The target is a bacterial BFN domain-containing protein.

Target sequence: MRIQMELARILIRELNPAQLIELREVGVDAAHARSFPILIGIAEAIAIDRRLSGVEIGRPMTHDLLANTIEQLGASLDSIAITEIIDGTFYALLNLTDNTGRQIDIDARPSDAIALGIAGDVPIFVDESVIAHATLPPMDGFGRPEDFES

Starting minibinder: MSKEERKRALLQFMDDTWYDYALNTVFAIQARDRGDKEKAAYFSRKVQEAIAAFKWAAREYMKLN

Here is the predicted structure of the unmutated complex.
Amino acid sequence: MRIQMELARILIRELNPAQLIELREVGVDAAHARSFPILIGIAEAIAIDRRLSGVEIGRPMTHDLLANTIEQLGASLDSIAITEIIDGTFYALLNLTDNTGRQIDIDARPSDAIALGIAGDVPIFVDESVIAHATLPPMDGFGRPEDFES
Amino acid sequence: MSKEERKRALLQFMDDTWYDYALNTVFAIQARDRGDKEKAAYFSRKVQEAIAAFKWAAREYMKLN
């Protein structure tokens, strides 16, 4: 079973070796929504952030170029699926429809898939097995002092 | 420190502790997957420490609102 998720956070720490994104379940109450992090590189994090924000740049960067190429060939990116985690590596698919209506699935890293799809609000689906394997521990339950009652 | 400066510092601290929480979660999962029980336990403790720090900062921030 595949679960629709959305990009909840991008955490960029330029001085650190790894950057993080968080994907979170869509349509579930915030207290019960599962989420998981993905380690990504700085280039991919910047690409995701820039494309999410819609900031135009003078020259296309790699993910802009790829998106333009797909569009100019008459294809569409319909969805992204994160399908497996094997030995700490996440596997993703780009789900495309070409200019003849044929369905094409292309292997991609989740970081590149998300960078590609974020500007067009492309839906992200995650296999249940991936979520179950990688879910962040909950932050609720023990952090309810009486000062939250007001 | 002004109320506004304290609010900004708490937000930054929450961001930093969220980063620690998420990063150490990834490391705990990776250690578990390779069978390294000692490192999995270490990173799990770091996750719990980050959660506690985040919750403390969130409560302090709410007191200023």

All structures and effects on binding here are computed, reflecting a prediction model's judgment of the interface rather than any measurement.

## Variant 1

Binder Ala22 rests on target Leu20 and Pro37, and Ile29 on Ala134, while Gln30 and Arg32 graze Leu39 and His133. What follows from A22V, I29V, Q30E and R32H?

The modelled interface deteriorates. Val22 adds target Leu136, but the other substituted positions hold no steady contact, and binder Tyr21 and Thr25 stop packing on Pro137. These losses probably outweigh the gain.

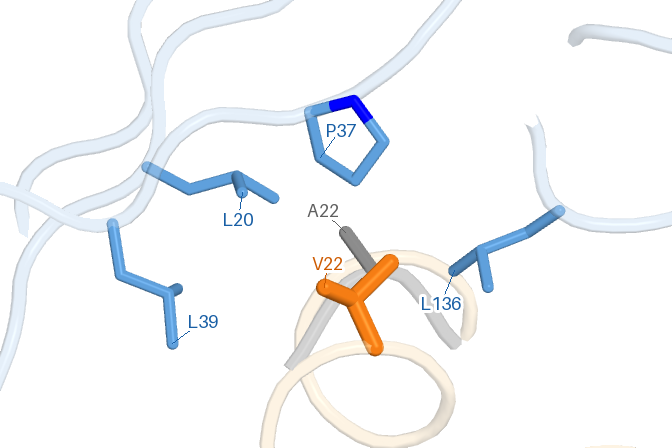
A22V near target Leu20, Pro37 and Leu136, with the old side chain gray, the new orange and the target blue. Here and below, any dashes link polar atoms that lie close in one sampled model; a bond that most other predictions lack is treated as absent in the text.

## Variant 2

Binder Tyr19 lies against target Leu11, Arg13 and Leu20, hydrogen-bonding to Asn16 and the Ala18 backbone. Ile29 touches Ala134, and Lys55 touches Met139. How do Y19W, I29Q and K55W fare?

They are predicted to impair binding severely. No reliable pose emerges, so contacts cannot explain why.

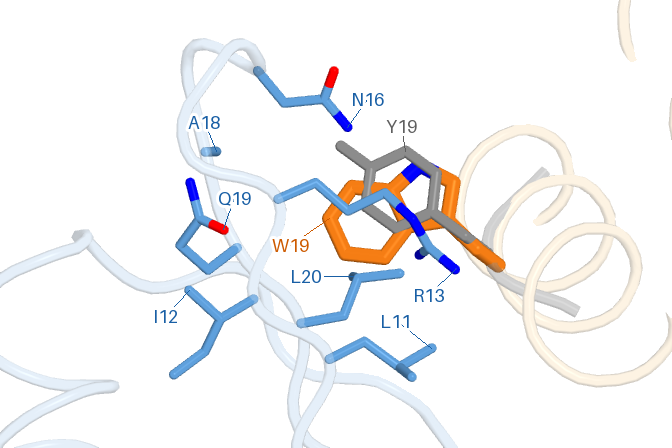
Y19W among target Leu11, Arg13, Asn16 and Leu20.

## Variant 3

Binder Asp15 makes a backbone hydrogen bond with target Arg13. What if D15E joins Y19L, I29V and K55R, at the sites just described?

The modelled interface deteriorates sharply, leaving the binder's placement uncertain. Leucine cannot make tyrosine's side-chain hydrogen bonds, but its share of the blame is unknown.

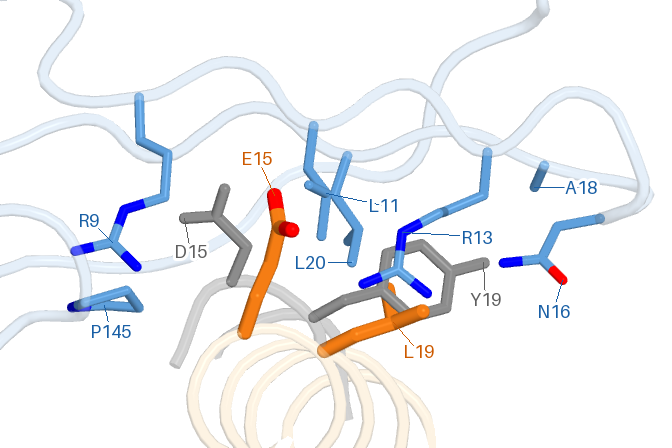
Y19L and D15E near target Arg13, Asn16 and Leu20.

## Variant 4

What do Y19W and I29N do, replacing the binder's partners for target Asn16 and Ala134?

Predicted binding holds level, and the starting sequence remains the working design. Trp19 trades hydrogen bonds for packing that extends to target Gln19, while Asn29 hydrogen-bonds to the His133 backbone. Tryptophan can evidently fit, casting suspicion on variant 2's other substitutions.

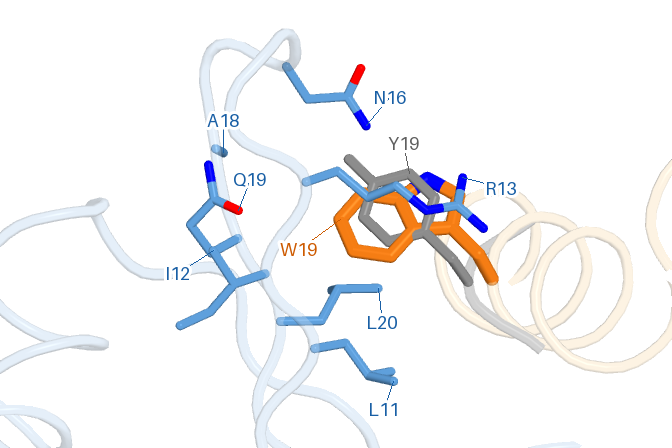
Y19W beside target Arg13, Asn16, Gln19 and Leu20.

## Variant 5

Binder Trp18 spans target Arg9, Leu11, Glu22 and Met139, the last shared with Lys55. What comes of W18V with K55Y?

This pair is predicted to impair binding. Val18 keeps only Arg9 and Leu11, and binder Tyr21 loses Pro137. Tyr55 finds the target's Gly141–Gly143 stretch, apparently too little to compensate for removing the broad ring at 18.

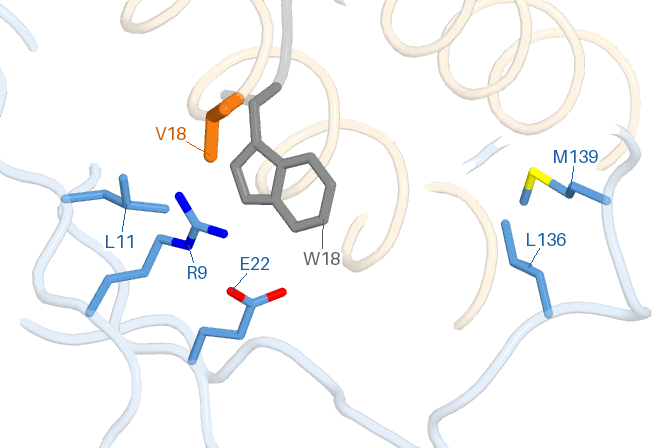
W18V near target Arg9, Leu11, Glu22 and Met139.

## Variant 6

Binder Leu23 packs against target Leu39, which Phe27 only brushes, and Arg32 skims His133. How does the complex respond to L23M, F27W and R32L?

Predicted binding falls steeply. Without a dependable pose, the cause stays open.

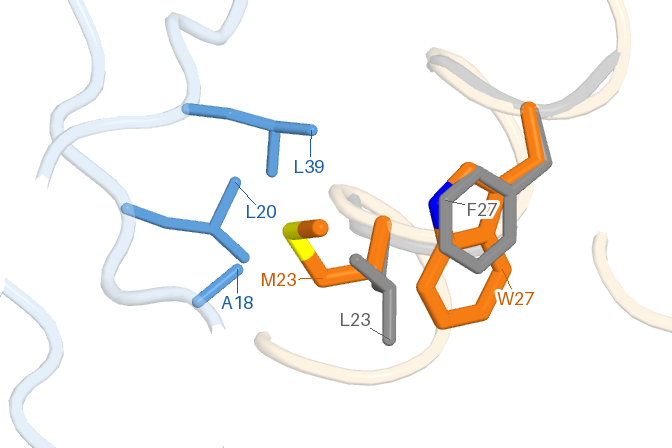
L23M and F27W, overlaid on the earlier pose, near target Ala18, Leu20 and Leu39.

## Variant 7

Binder Ala22 and Val26 cover target Leu20, Pro37 and Leu39, next to Tyr19's site at Asn16. What is the effect of Y19W, A22M and V26I?

The modelled interface improves, and this becomes the working design. Met22 reaches additionally to target Glu22 and Leu136, Ile26 keeps valine's partners, and binder Trp18 gains a hydrogen bond to Glu22. Flexible methionine plausibly fills space that alanine left empty, though its contribution is not isolated.

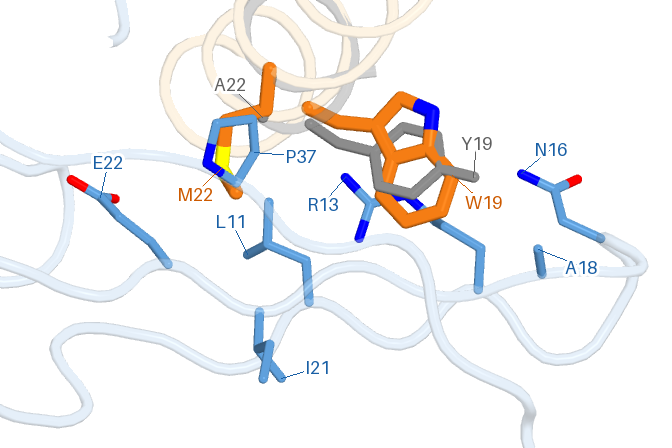
Y19W and A22M near target Arg13, Asn16, Glu22 and Pro37.

## Variant 8

Binder Leu11 touches target Phe148 and Glu149, Thr25 touches Leu136 and Pro137, Val47 touches Pro137, and Phe54 touches Met139, Phe142 and Pro145. What happens with L11M, T25M, V47M and F54M?

The modelled interface deteriorates badly. Met25 and Met47 leave Pro137, Met11 loses Phe148, and Met54 retains only Phe142. Methionine seems not to reproduce the shapes that fit these target loops.

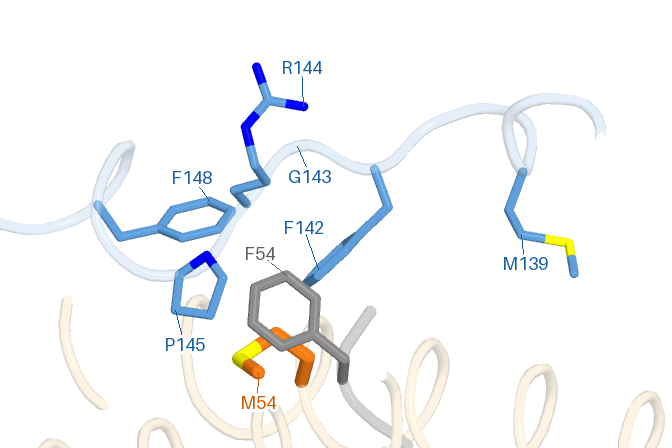
F54M near target Met139, Phe142 and Pro145.

## Variant 9

Binder Leu23 now meets target Leu20, Thr25 meets Leu136 and Pro137, and Lys55 contacts Phe142 and forms a salt bridge with Asp140. Where do L23F, T25S and K55H lead?

They are predicted to impair binding greatly. Phe23 shifts to Asn16, Ala18 and Leu39, Ser25 loses Pro137, and His55 loses the salt bridge. Threonine's methyl group and lysine's charge may both matter.

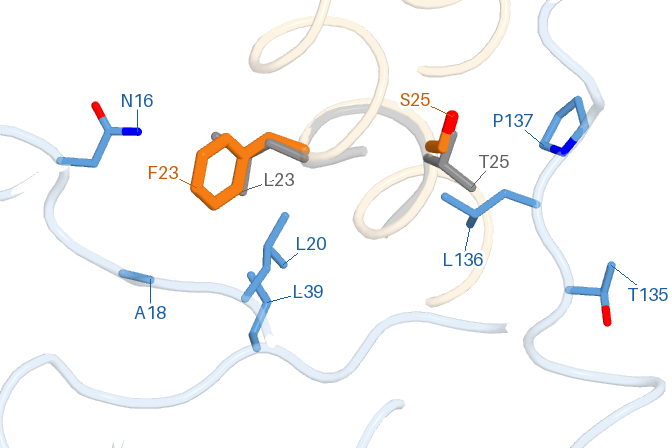
L23F and T25S near target Asn16, Leu39, Leu136 and Pro137.

## Variant 10

Binder Trp18 and Met22 both touch target Glu22, Trp19 lies by Asn16, and Tyr21 packs on Leu136, Pro137 and Met139. What results from W18Y, W19Y, Y21Q and M22L?

The prediction barely moves, so the working design stays. Tyr18 preserves the hydrogen bond to Glu22, and Tyr19 restores those to Asn16 and Ala18. These may offset Gln21's near detachment and Leu22's narrower reach.

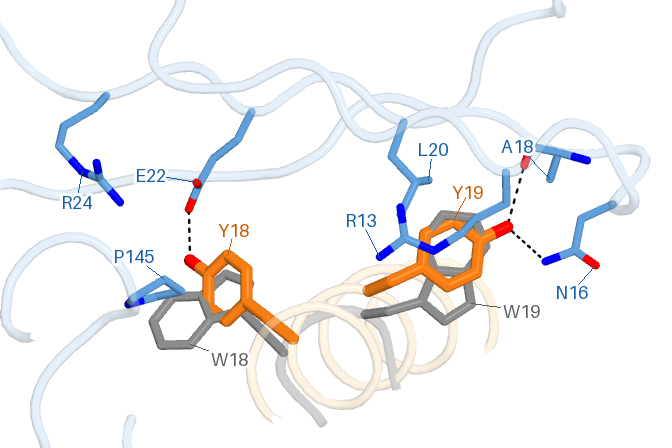
W18Y and W19Y near target Asn16, Ala18 and Glu22.

## Variant 11

Binder Met14, Ala58 and Tyr61 surround target Phe148, while Asp15 forms salt bridges with Arg9 and Arg13. How do M14G, D15G, A58S and Y61D affect the model?

Predicted binding is essentially unchanged, and nothing is carried forward. The glycines scarcely reach the target, while Ser58, Asp61 and now binder Ala57 touch Phe148. The lost contacts appear dispensable in this combination.

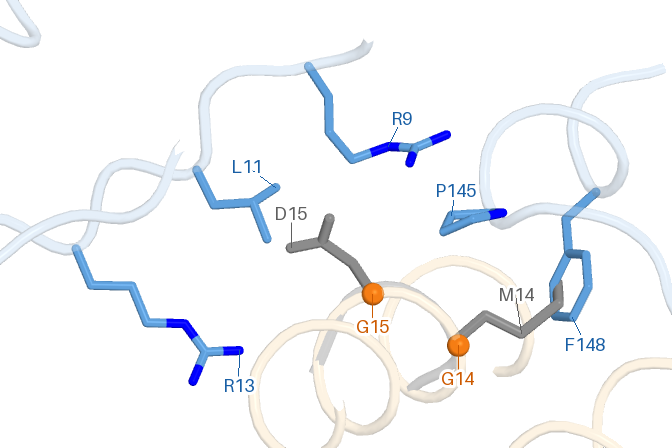
D15G and M14G near target Arg9, Arg13 and Phe148.

## Variant 12

Binder Trp19 covers target Leu11, Arg13, Asn16 and Leu20, and Met22 bridges Leu20, Glu22, Pro37 and Leu136. What about W19F with M22G?

The modelled interface deteriorates. Phe19 keeps the same partners, but Gly22 makes only glancing contact, and binder Trp18 loses its hydrogen bond to Glu22. Glycine is the likelier cause, since it removes packing and tends to destabilize helices.

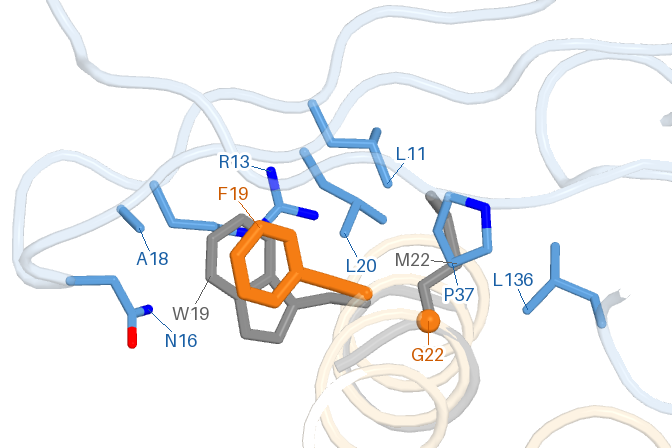
W19F and M22G near target Leu11, Leu20, Pro37 and Leu136.

## Variant 13

Binder Ile26 sits on target Pro37 and Leu39, and Tyr61 packs against Phe148 and hydrogen-bonds to its backbone. What do I26V and Y61F change?

Little changes in predicted binding, and neither is kept. Both retain their packing partners, suggesting that isoleucine's extra carbon and tyrosine's hydroxyl contribute little here.

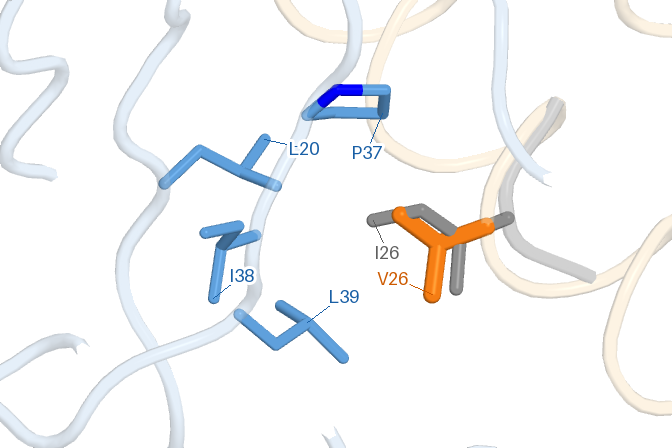
I26V beside target Pro37 and Leu39.

## Variant 14

Binder Trp18 hydrogen-bonds to target Glu22 and packs from Arg9 across to Met139 and Pro145, while Ile29 touches Ala134. How does pairing W18Y with I29N turn out?

It is predicted to improve binding, giving a new working design. Tyr18 keeps the hydrogen bond and most of the packing, and Asn29's amide bonds to the His133 backbone. That added polar contact may help, although each substitution has appeared in a neutral variant, so context seems to matter.

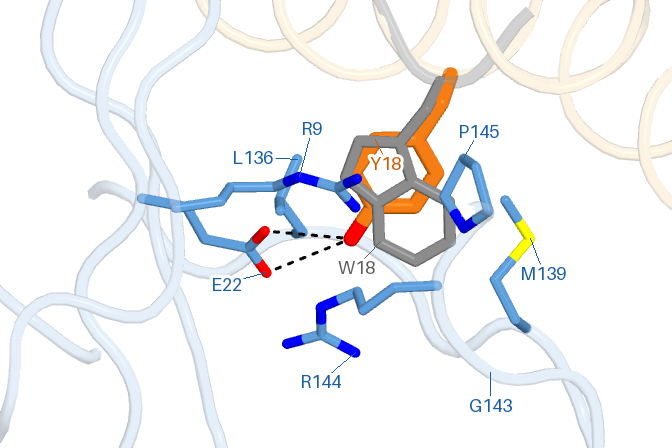
W18Y among target Arg9, Glu22, Met139 and Pro145.

## Variant 15

Binder Asp15 pairs with target Arg13, and Tyr21 lies along Leu136, Pro137 and Met139, hydrogen-bonding to the Pro137 backbone. What follows D15Y and Y21S?

The modelled interface deteriorates drastically, with no trustworthy pose. Both positions have changed before without a net penalty, so these particular replacements, or their combination, may be responsible.

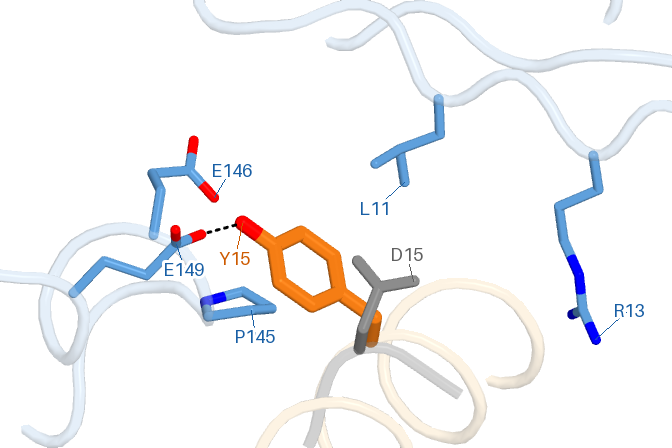
D15Y near target Leu11, Arg13 and Pro145.

## Variant 16

Binder Phe27 and Ala52 have no steady target partners, whereas Tyr61 and Met62 contact Phe148. What do F27K, A52E, Y61H and M62R bring?

The modelled interface improves, and the working design takes on all four. Arg62 packs against target Phe142 and forms a salt bridge with Asp147, while binder Tyr18 picks up Phe148. His61 only brushes the target's tail, and Lys27 and Glu52 remain unengaged. A positive charge beside this acidic tail is a plausible, though unisolated, explanation.

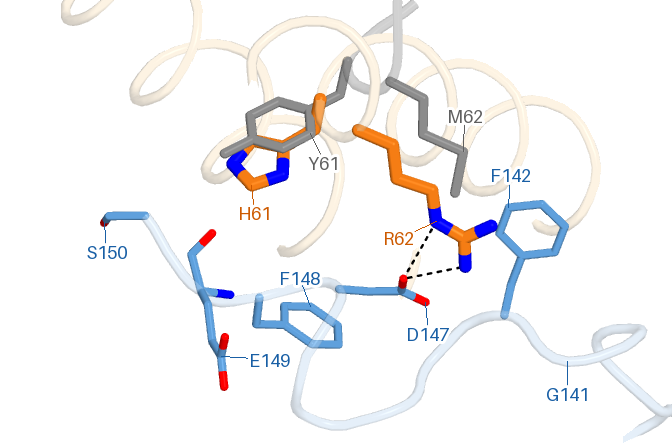
Y61H and M62R near target Phe142, Asp147 and Phe148.

## Variant 17

Binder Trp19 now also reaches target Gln19, and Tyr21 still holds Leu136, Pro137 and Met139. What is the result of W19F and Y21L?

They are predicted to impair binding. Phe19 loses Gln19, and Leu21 gives up Leu136 and the hydrogen bond to Pro137. Both smaller side chains lack hydrogen-bond donors and probably fit less fully.

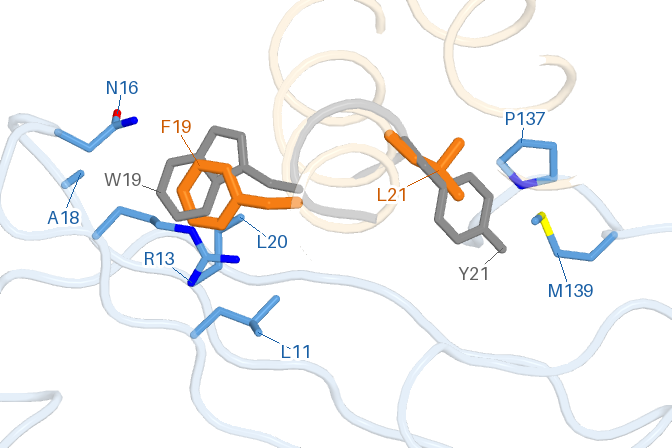
W19F and Y21L near target Leu11, Leu20, Pro137 and Met139.

## Variant 18

Binder Tyr18 and Met22 converge on target Glu22, Asn29 bonds to His133, and Arg32 has no steady partner. How do Y18H, M22L, N29S and R32N fare?

Predicted binding drops heavily, and the binder cannot be placed with confidence. Shortening several contacting side chains together may be too much, but no contacts are available to test that.

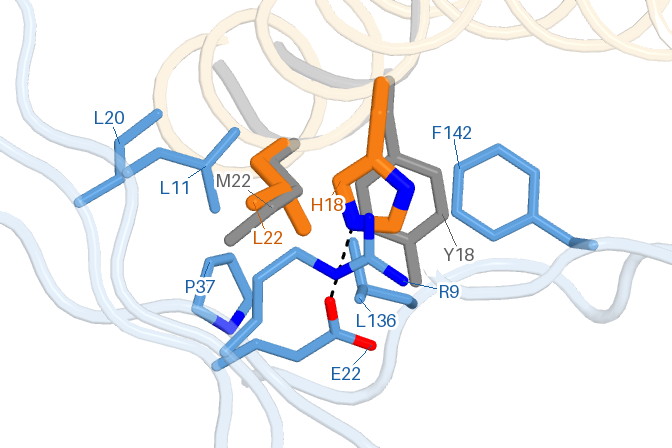
Y18H and M22L near target Arg9, Glu22, Pro37 and Leu136.

## What the predictions favor

The best design is variant 16, which includes the substitutions of variants 7 and 14 and is predicted to bind far better than the start.

Final sequence: MSKEERKRALLQFMDDTYWDYMLNTIKANQARDRGDKEKAAYFSRKVQEAIEAFKWAAREHRKLN

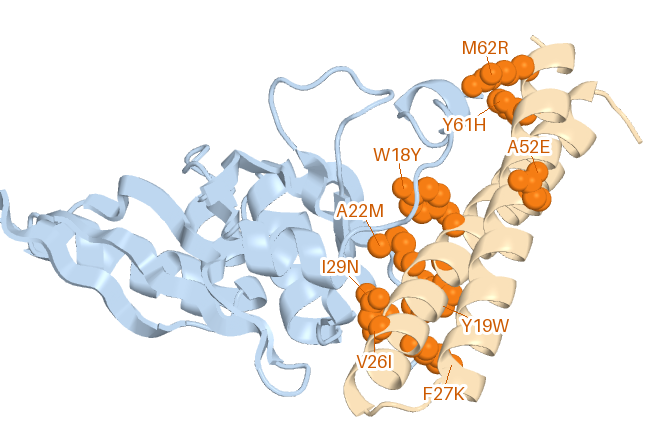
The final complex, with the target pale blue, the binder pale orange and changed side chains as orange spheres.

The predictions favor large, hydrogen-bonding aromatics on the binder's first helix: tyrosine or tryptophan at 18 facing target Glu22, either at 19 over Leu11 and Leu20, and Tyr21 along Pro137. Binder Met22 and isoleucine or valine at 26 cover the nonpolar surface around target Pro37, while Thr25, Val47 and Phe54 fit against the Leu136–Phe142 loop.

Polar partners complete the modelled interface: binder Asp15, apparently replaceable, and Asp16 for target Arg13, Asn29 for the His133 backbone, Lys55 for Asp140 and Arg62 for Asp147. Binder position 61 is tolerant.

The predictions discourage valine at binder position 18, glycine at 22, phenylalanine at 19, and substitutions that give up packing on target Pro137 without compensation. Because every variant combines substitutions, these preferences remain inferences.